Scientist: The target is the bifunctional transcriptional activator/DNA repair enzyme AdaA from Gammaproteobacteria.

Target sequence: MTTNQKFKKLSAGRGYIADNYQVPLSLSGIAKHSNMSPYYFLRAFKDTFGETPNEFLIRLRVEKAKKMLIMENLSVSEICERVGYISLGSFSSLFLKQTGMAPTLYRRKLWALSTEAYCFPSQAIPACYAYHFLGKLAS

Starting minibinder: MSLPQQLGIILSLGLKGKNSDSLKEKEALKAEIKENIEEAIKEFPTPENIKIYNRFKEKTKHASVDDFLYLLLDFLADMQDEYEKAQAQ

A model of the two together, with the target as the first chain:
């Protein structure tokens, strides 16, 4: 298998993760999309992208969760489900490990900053900041 | 300008960058963000703030612009948390 073919196959697996992070994924299921055995896929993926498939999945889910915490009026439980976690406890623990803060605290700190800098044009202020800034219009 | 006000301005720039489809705009915002962070740390140079800033600099040393914007949110949350702790004594 050529280096170019290997990269294309690994990228297919990575793309599958990015398109399906919202549901449970297994190493074997992801490796199948690259036409590779699970062990070979794991090693080749890490060598190529600098992180394991699971590390990439976790990083992607946390990235999406951070954005939702700040920009969406969704409960932590709803965000947990939307990023592919069944257990709120598991999600909260992982989020704490990755960011240093529980999800509710993370949201609170960043929302506090938005109220300090509230003189922005409406198109420059995200919906969650507008919600806080303008007195929680959807009470 | 208070530290939370400066951090709020930085957050607004960061969210604008995260919502942009233009690499050129993202890179320009990153540069503006870095300048604003430097000014905030220079004005409020506590040991705790400098420690938080040094961790952020290390984490972002070789980061893509997208990873920089991703990690910026953690930095801002940490800075605000430290500010609130200091206010509570």
């Amino acid at each position: 298998m050529t280096t170019n073919q290997k990269f294309k196959k690994l990228s297919a697996g990575r793309g599958y993760i990015a398109d399906n992070y919202q549901v449970p994924l297994s190493l074997s299921g992801i490796a199948k999309h690259s036409n590779m055995s699970p062990y070979y896929f794991l090693r080749a993926f890490k060598d190529t992208f600098g992180e394991t498939p699971n590390e990439f999945l976790i990083r992607l889910r946390v990235e999406k969760a951070k954005k939702m915490l700040i920009m969406e009026n969704l409960s932590v439980s709803e965000i947990c489900e939307r990023v592919g976690y069944i257990s709120l406890g598991s999600f909260s623990s992982l989020f704490l490990k990755q960011t240093g803060m529980a999800p509710t605290l993370y949201r609170r700190k960043l929302w506090a900053l938005s109220t300090e800098a509230y003189c922005f044009p409406s198109q420059a202020i995200p919906a969650c900041y507008a919600y806080h800034f303008l007195g929680k219009l959807a009470s | 300008m208070s530290l939370p006000q400066q951090l709020g301005i930085i957050l607004s720039l960061g969210l604008k960058g995260k919502n942009s489809d233009s690499l050129k705009e993202k890179e320009a915002l990153k540069a503006e963000i870095k300048e604003n962070i430097e000014e905030a740390i220079k004005e409020f140079p506590t040991p705790e703030n400098i420690k938080i800033y040094n961790r952020f600099k290390e984490k972002t040393k070789h980061a893509s612009v997208d990873d920089f914007l991703y990690l910026l949110l953690d930095f801002l949350a940490d800075m605000q948390d430290e500010y609130e702790k200091a206010q509570a004594q």

Colleague: Every structure and binding outcome here is a model's prediction, not a measurement.

Scientist: The first step is S12W, in the binder's helix 1, where the serine only grazes the target's A124. What happens?

Colleague: Predicted binding is sharply reduced, and the parent, our best design so far, stays. The variant can't be placed reliably on the target, so I can only infer that tryptophan is too bulky here.

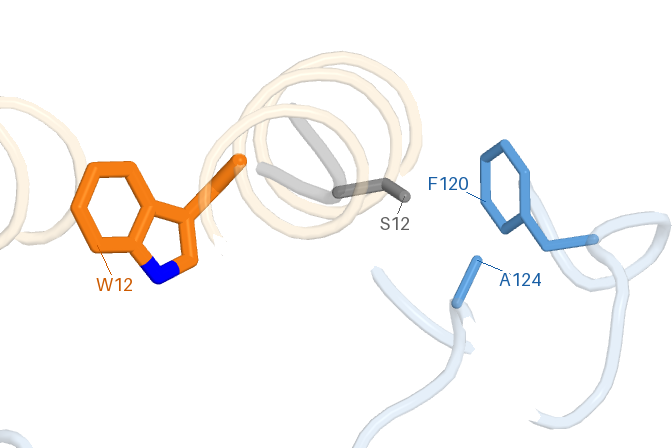
S12W overlaid on the parent's pose near target F120 and A124, with the old side chain gray, the new one orange and target residues blue. Only one of the repeated predictions is pictured each time, with dashes for its possible hydrogen bonds; some don't hold up in repeat predictions, and the text doesn't count them.

Scientist: In helix 4, D81 lies against the target's M101 and forms a salt bridge with its K109. What does D81M do?

Colleague: It is predicted to impair binding severely, so it is dropped. Methionine keeps the M101 contact but leaves K109 altogether. Losing touch with that lysine may be the cost, though this doesn't show that the charge itself is needed.

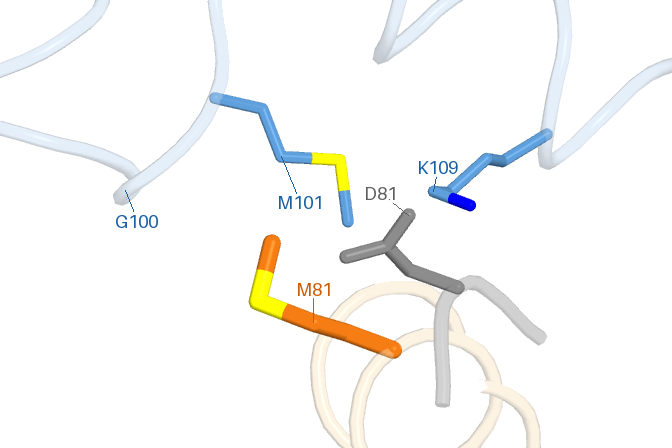
D81M with target G100, M101 and K109.

Scientist: And P4G? That helix 1 proline rests against the target's E116.

Colleague: The variant is predicted to bind more weakly, and proline stays. Glycine only brushes the target's L113 and E116. The rigid ring probably supplies a contact surface that flexible glycine, with no side chain, cannot.

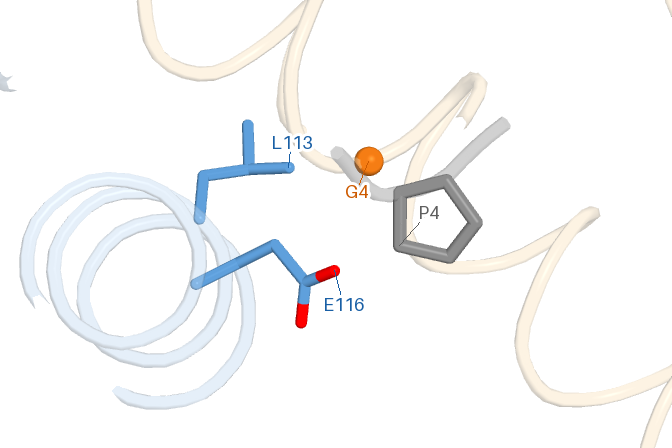
P4G beside target L113 and E116.

Scientist: Further along that helix, L11 touches the target's L113. How does L11I fare?

Colleague: It is expected to reduce affinity greatly, so we keep leucine. No dependable bound arrangement emerges. Isoleucine is just as hydrophobic but branches nearer the backbone, which may spoil the fit or strain the helix.

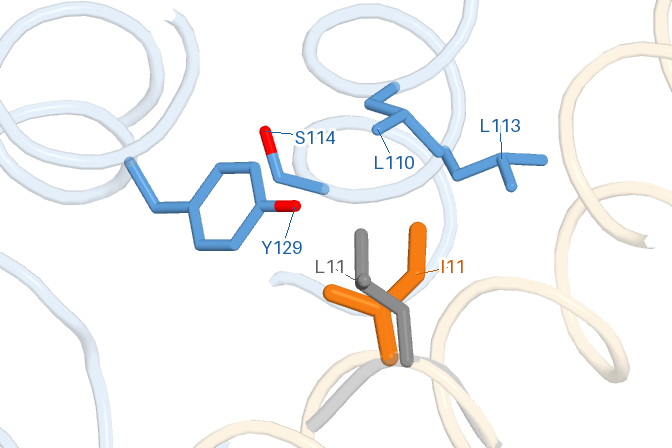
L11I overlaid on the parent's pose, with target L110, L113, S114 and Y129.

Scientist: E84N changes a helix 4 glutamate that lies along the target's K109 and pairs with its charge. What follows?

Colleague: Predicted binding falls steeply, and the swap is discarded. The modelled complex is too uncertain to read, but a shorter, neutral asparagine would presumably give up the salt bridge.

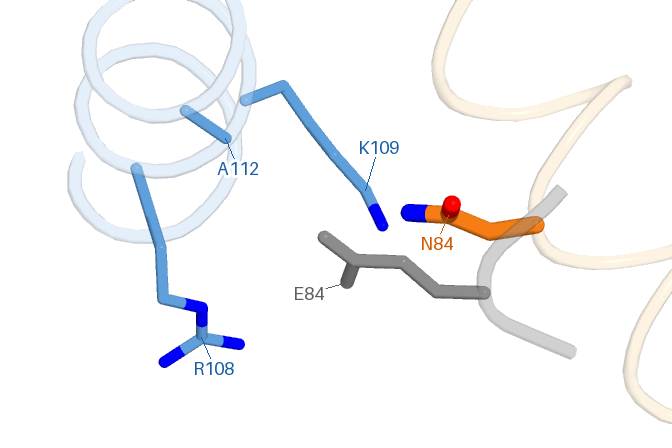
E84N near target R108, K109 and A112.

Scientist: D78, also in helix 4, makes only glancing contact with the target's M101. What about D78F?

Colleague: This design is predicted to bind more tightly and becomes the parent. The ring settles against G100 and M101 in a target loop, a surface that likely suits a broad nonpolar group better than a carboxylate. Elsewhere, the binder's D67 now sits near the like charge of target E63.

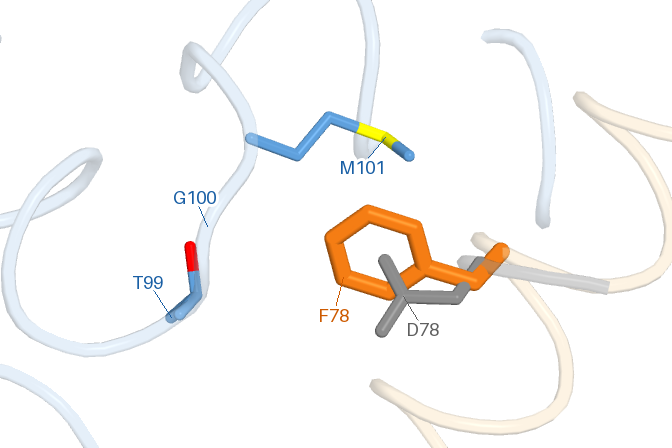
D78F with target T99, G100 and M101.

Scientist: In this parent, I9 in helix 1 contacts the target's Q123. Does I9L matter?

Colleague: Predicted binding is essentially unchanged, and isoleucine stays. Leucine finds no lasting partner on the target, which suggests that the original contact contributes little.

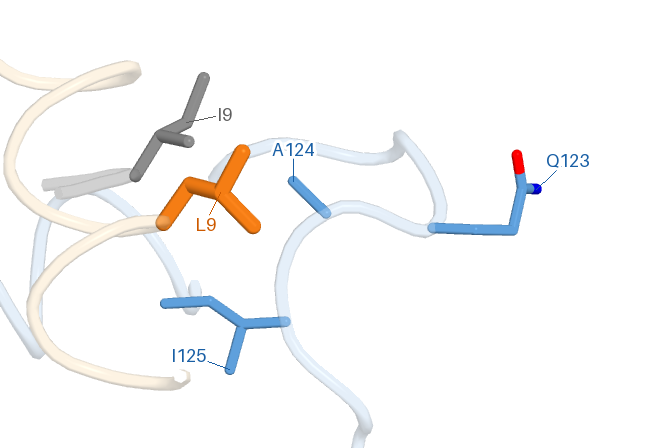
I9L near target Q123, A124 and I125.

Scientist: The next step pairs K16M in helix 1 with L73Y in helix 4. K16 has no stable target contact, while L73 meets the target's I70 and L110.

Colleague: Expected affinity is about the same, so neither is kept. M16 reaches target Y129, and Y73 holds I70 while trading L110 for Y106. The binder's L15 and L76 also pick up target M71 and L113, respectively. The added contacts bring no evident gain, although the swaps could be offsetting each other.

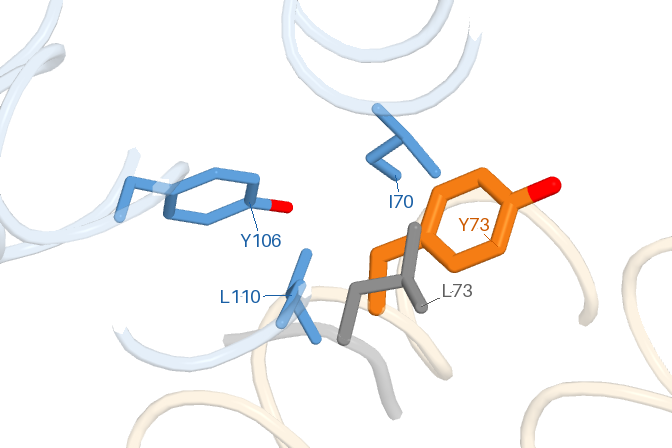
L73Y among target I70, Y106 and L110.

Scientist: What about H62N with D67Q? H62 is in a binder loop with no regular target partner. D67, in helix 4, forms a salt bridge with target R59 and sits near E63.

Colleague: Predicted binding is improved, and both swaps enter the parent. N62 still has no partner, and Q67 only skims R59 and E63. Relieving repulsion from E63 may outweigh the lost salt bridge, but neither swap is tested alone, so neither can take the credit.

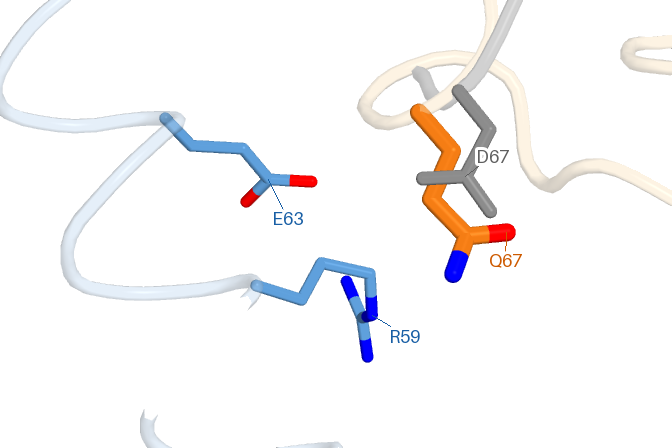
D67Q beside target R59 and E63.

Scientist: E35K reverses a charge in helix 2, at a residue with no persistent target contact. Any effect?

Colleague: The variant is predicted to bind about as well as the parent, which stays. K35 doesn't engage the target either. Binder I9 gains target F120, while binder S12 and F78 lose target I125 and T99, respectively, with no apparent net effect.

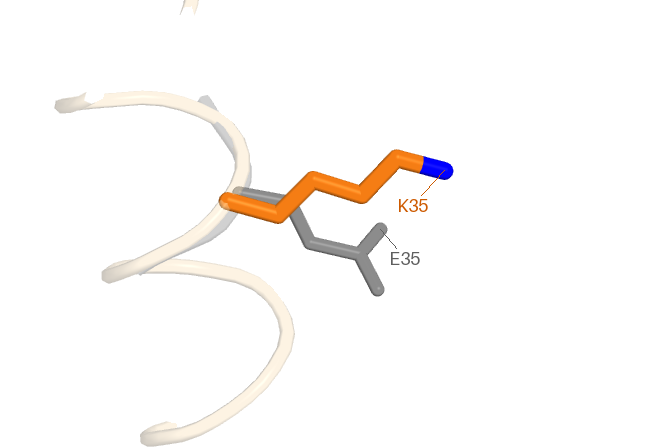
E35K, with no target residue close enough to draw.

Scientist: Back to binder D81, still against target M101 and salt-bridged to K109. What does D81A do?

Colleague: It leaves predicted binding about level and isn't adopted. Alanine loses the salt bridge and M101 but still touches K109, so the charge looks dispensable in this parent. Methionine loses K109 entirely, which may explain the contrast, though its parent is different.

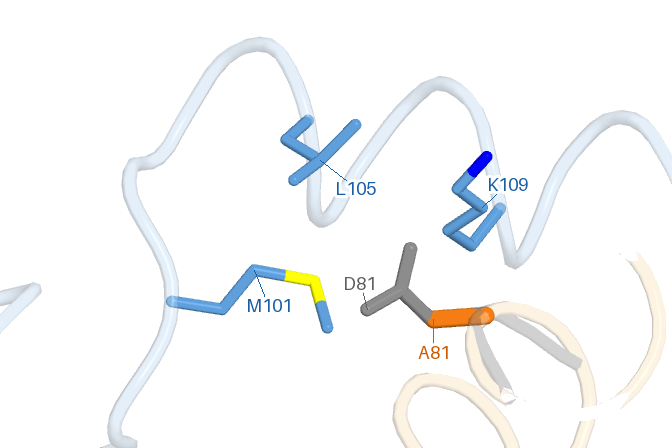
D81A with target M101, L105 and K109.

Scientist: Now K16I with D74E. Binder K16 lightly touches target A124. D74, in helix 4, has a salt bridge to target K66, lies against T99 and Y106, and hydrogen bonds with Y106.

Colleague: Together they are predicted to impair binding heavily, and both are rejected. The binder has no trustworthy placement. I suspect glutamate's extra carbon pushes the carboxylate out of a closely fitted polar site, but K16I could contribute too.

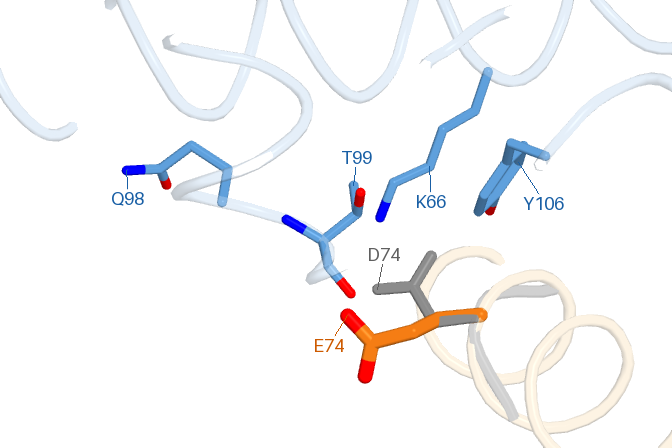
D74E overlaid on the parent's pose, with target K66, Q98, T99 and Y106.

Scientist: What of F78T with Q80A, both in helix 4? F78 covers the target's T99, G100 and M101, and Q80 lies against its K109 and L113.

Colleague: That variant is predicted to bind far more weakly, so the parent stands. T78 hardly reaches T99 and M101, whereas A80 keeps the glutamine's partners. Binder I9 and S12 also lose target Q123 and I125. Uncovering the loop may contribute, but I can't separate that from shrinking residue 80.

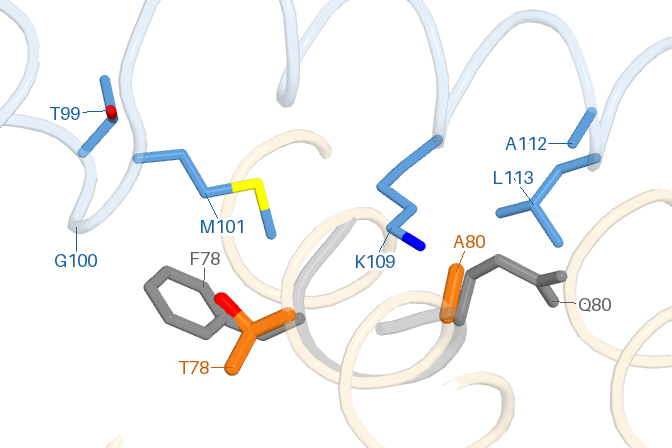
F78T and Q80A with target T99, G100, M101, K109 and L113.

Scientist: K18 in helix 1 has no consistent contact with the target. How does K18I turn out?

Colleague: It is expected to enhance affinity and is carried forward. I18 leans on target K67, and its binder neighbour N19 now hydrogen bonds to that lysine. Binder L15 and Q67 also settle against target I70 and R59, respectively. Isoleucine can plausibly lie along K67's hydrocarbon stem, where another lysine would be repelled.

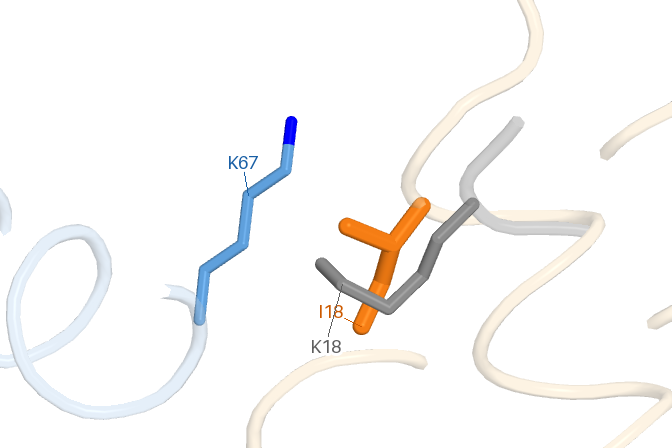
K18I beside target K67.

Scientist: And D81W? In the new parent, the aspartate still meets target M101 and pairs with K109.

Colleague: Predicted binding hardly moves, so aspartate remains. Tryptophan spans the target's M101, L105 and K109 without a salt bridge. As with alanine, keeping some contact with K109 seems sufficient, and the extra surface adds no clear benefit.

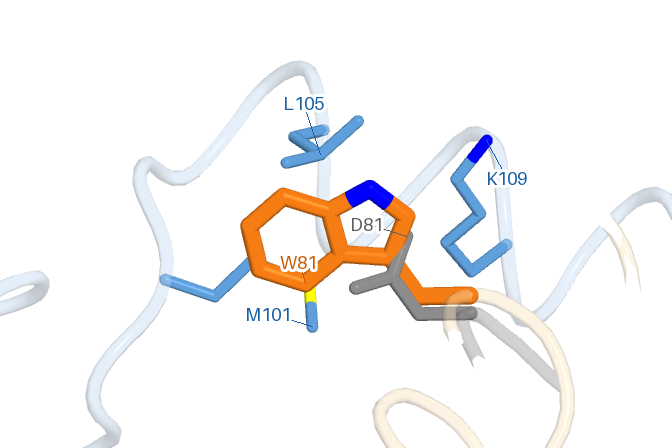
D81W with target M101, L105 and K109.

Scientist: Another step combines L7M and Y70R. L7 in helix 1 touches target L113, and Y70 in helix 4 rests on target E63 and K66.

Colleague: Predicted binding is reduced, and neither swap is kept. M7 retains L113. R70 forms a salt bridge with E63, but loses K66 and comes near the positive target R59. Binder Q67 loses R59 as well, while binder L76 gains L113. Repulsion and lost aromatic packing may outweigh the new bridge, though L7M may share the blame.

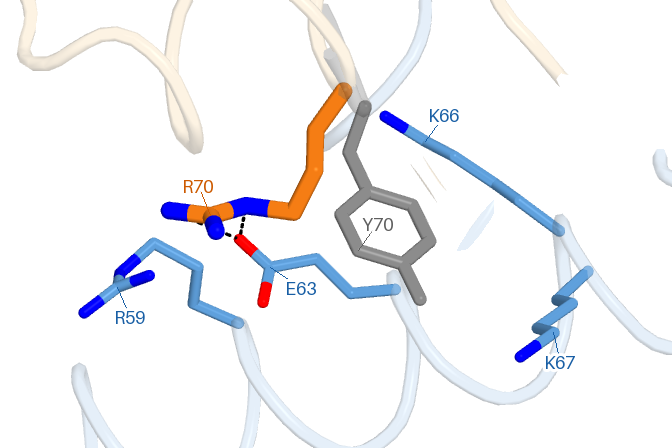
Y70R among target R59, E63, K66 and K67.

Scientist: What about F78K with Q80L? The binder's phenylalanine sits over target T99 through M101, and its glutamine against K109 and L113.

Colleague: Expected affinity is roughly unchanged, and the parent is retained. K78 just brushes M101, L80 keeps K109 and L113, and binder L11 gains target L110. Leucine may compensate for the missing ring in a way alanine cannot, but the paired swaps leave that open.

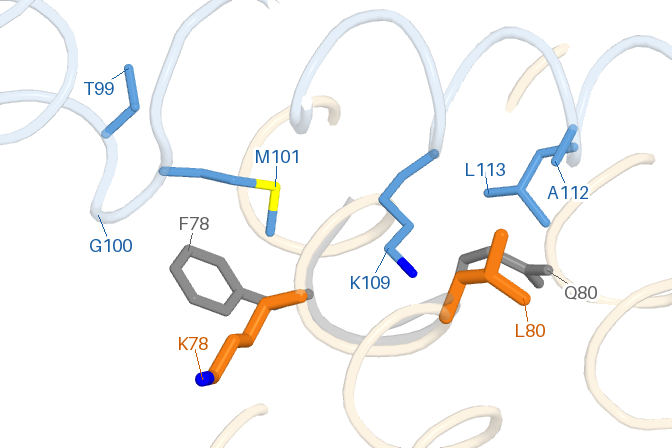
F78K and Q80L with target T99, G100, M101, K109 and L113.

Scientist: Q5, early in helix 1, has only faint contact with target E116. What does Q5I do?

Colleague: It makes no real difference to predicted binding, so glutamine stays. Isoleucine merely grazes the target's E116 and A117, probably too lightly for its hydrophobic surface to matter.

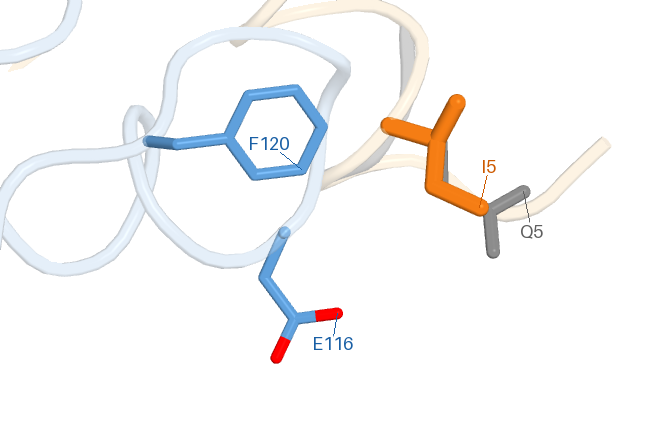
Q5I near target E116 and F120.

Scientist: And D74G on its own? That binder aspartate still pairs with target K66, touches T99 and hydrogen bonds with Y106.

Colleague: It is predicted to impair binding drastically and is not taken up. No credible complex emerges. Glycine removes the carboxylate and may also loosen helix 4. With no accompanying swap, this points to D74 itself as important.

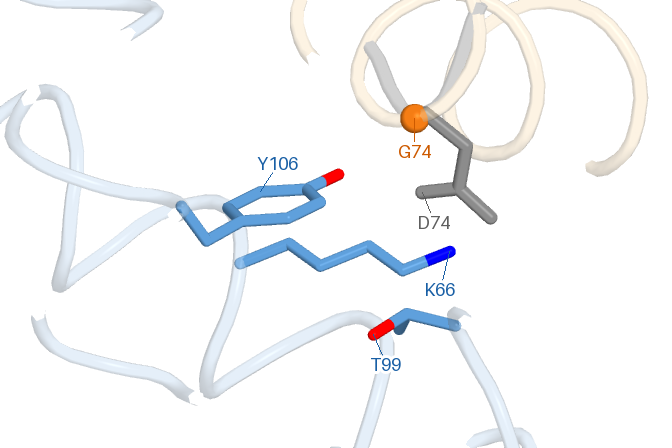
D74G overlaid on the parent's pose, with target K66, T99 and Y106.

Scientist: Which design comes out best overall?

Colleague: The one carrying K18I, H62N, D67Q and D78F, which is predicted to bind far more tightly than the start and has a confidently modelled interface.

Its sequence: MSLPQQLGIILSLGLKGINSDSLKEKEALKAEIKENIEEAIKEFPTPENIKIYNRFKEKTKNASVDQFLYLLLDFLAFMQDEYEKAQAQ

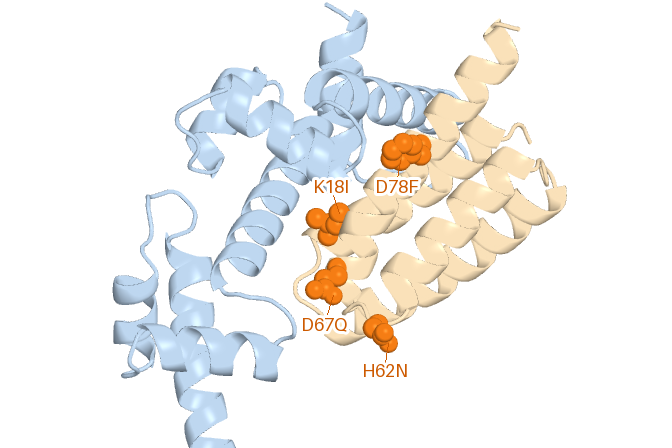
The whole final complex, with the target pale blue, the binder pale orange and side chains that differ from the start as orange spheres.

Scientist: So what does this target want from a binder?

Colleague: The predictions favor an interface carried by helices 1 and 4. On helix 4, they favor aspartate at 74 for the target's K66 and Y106, glutamate at 84 for its K109, and phenylalanine over aspartate at 78 for its T99 to M101 loop. Paired swaps suggest, less firmly, tyrosine at 70 and neutral glutamine at 67, facing the mixed charges around target R59 and E63. The binder's L73 and A77 supply nonpolar contact with target L110.

On helix 1, they favor proline at 4 against target E116, leucine at 11 against L113, and a hydrophobic isoleucine at 18 along K67, with binder N19 adding a hydrogen bond. Position 81 accepts small or large side chains in the variants that still touch target K109.

The swaps to avoid are glycine at 4 or 74, isoleucine at 11, tryptophan at 12, methionine at 81 and asparagine at 84. The predictions also argue against shrinking 78 and 80 together and, more tentatively, against glutamate at 74 or arginine at 70.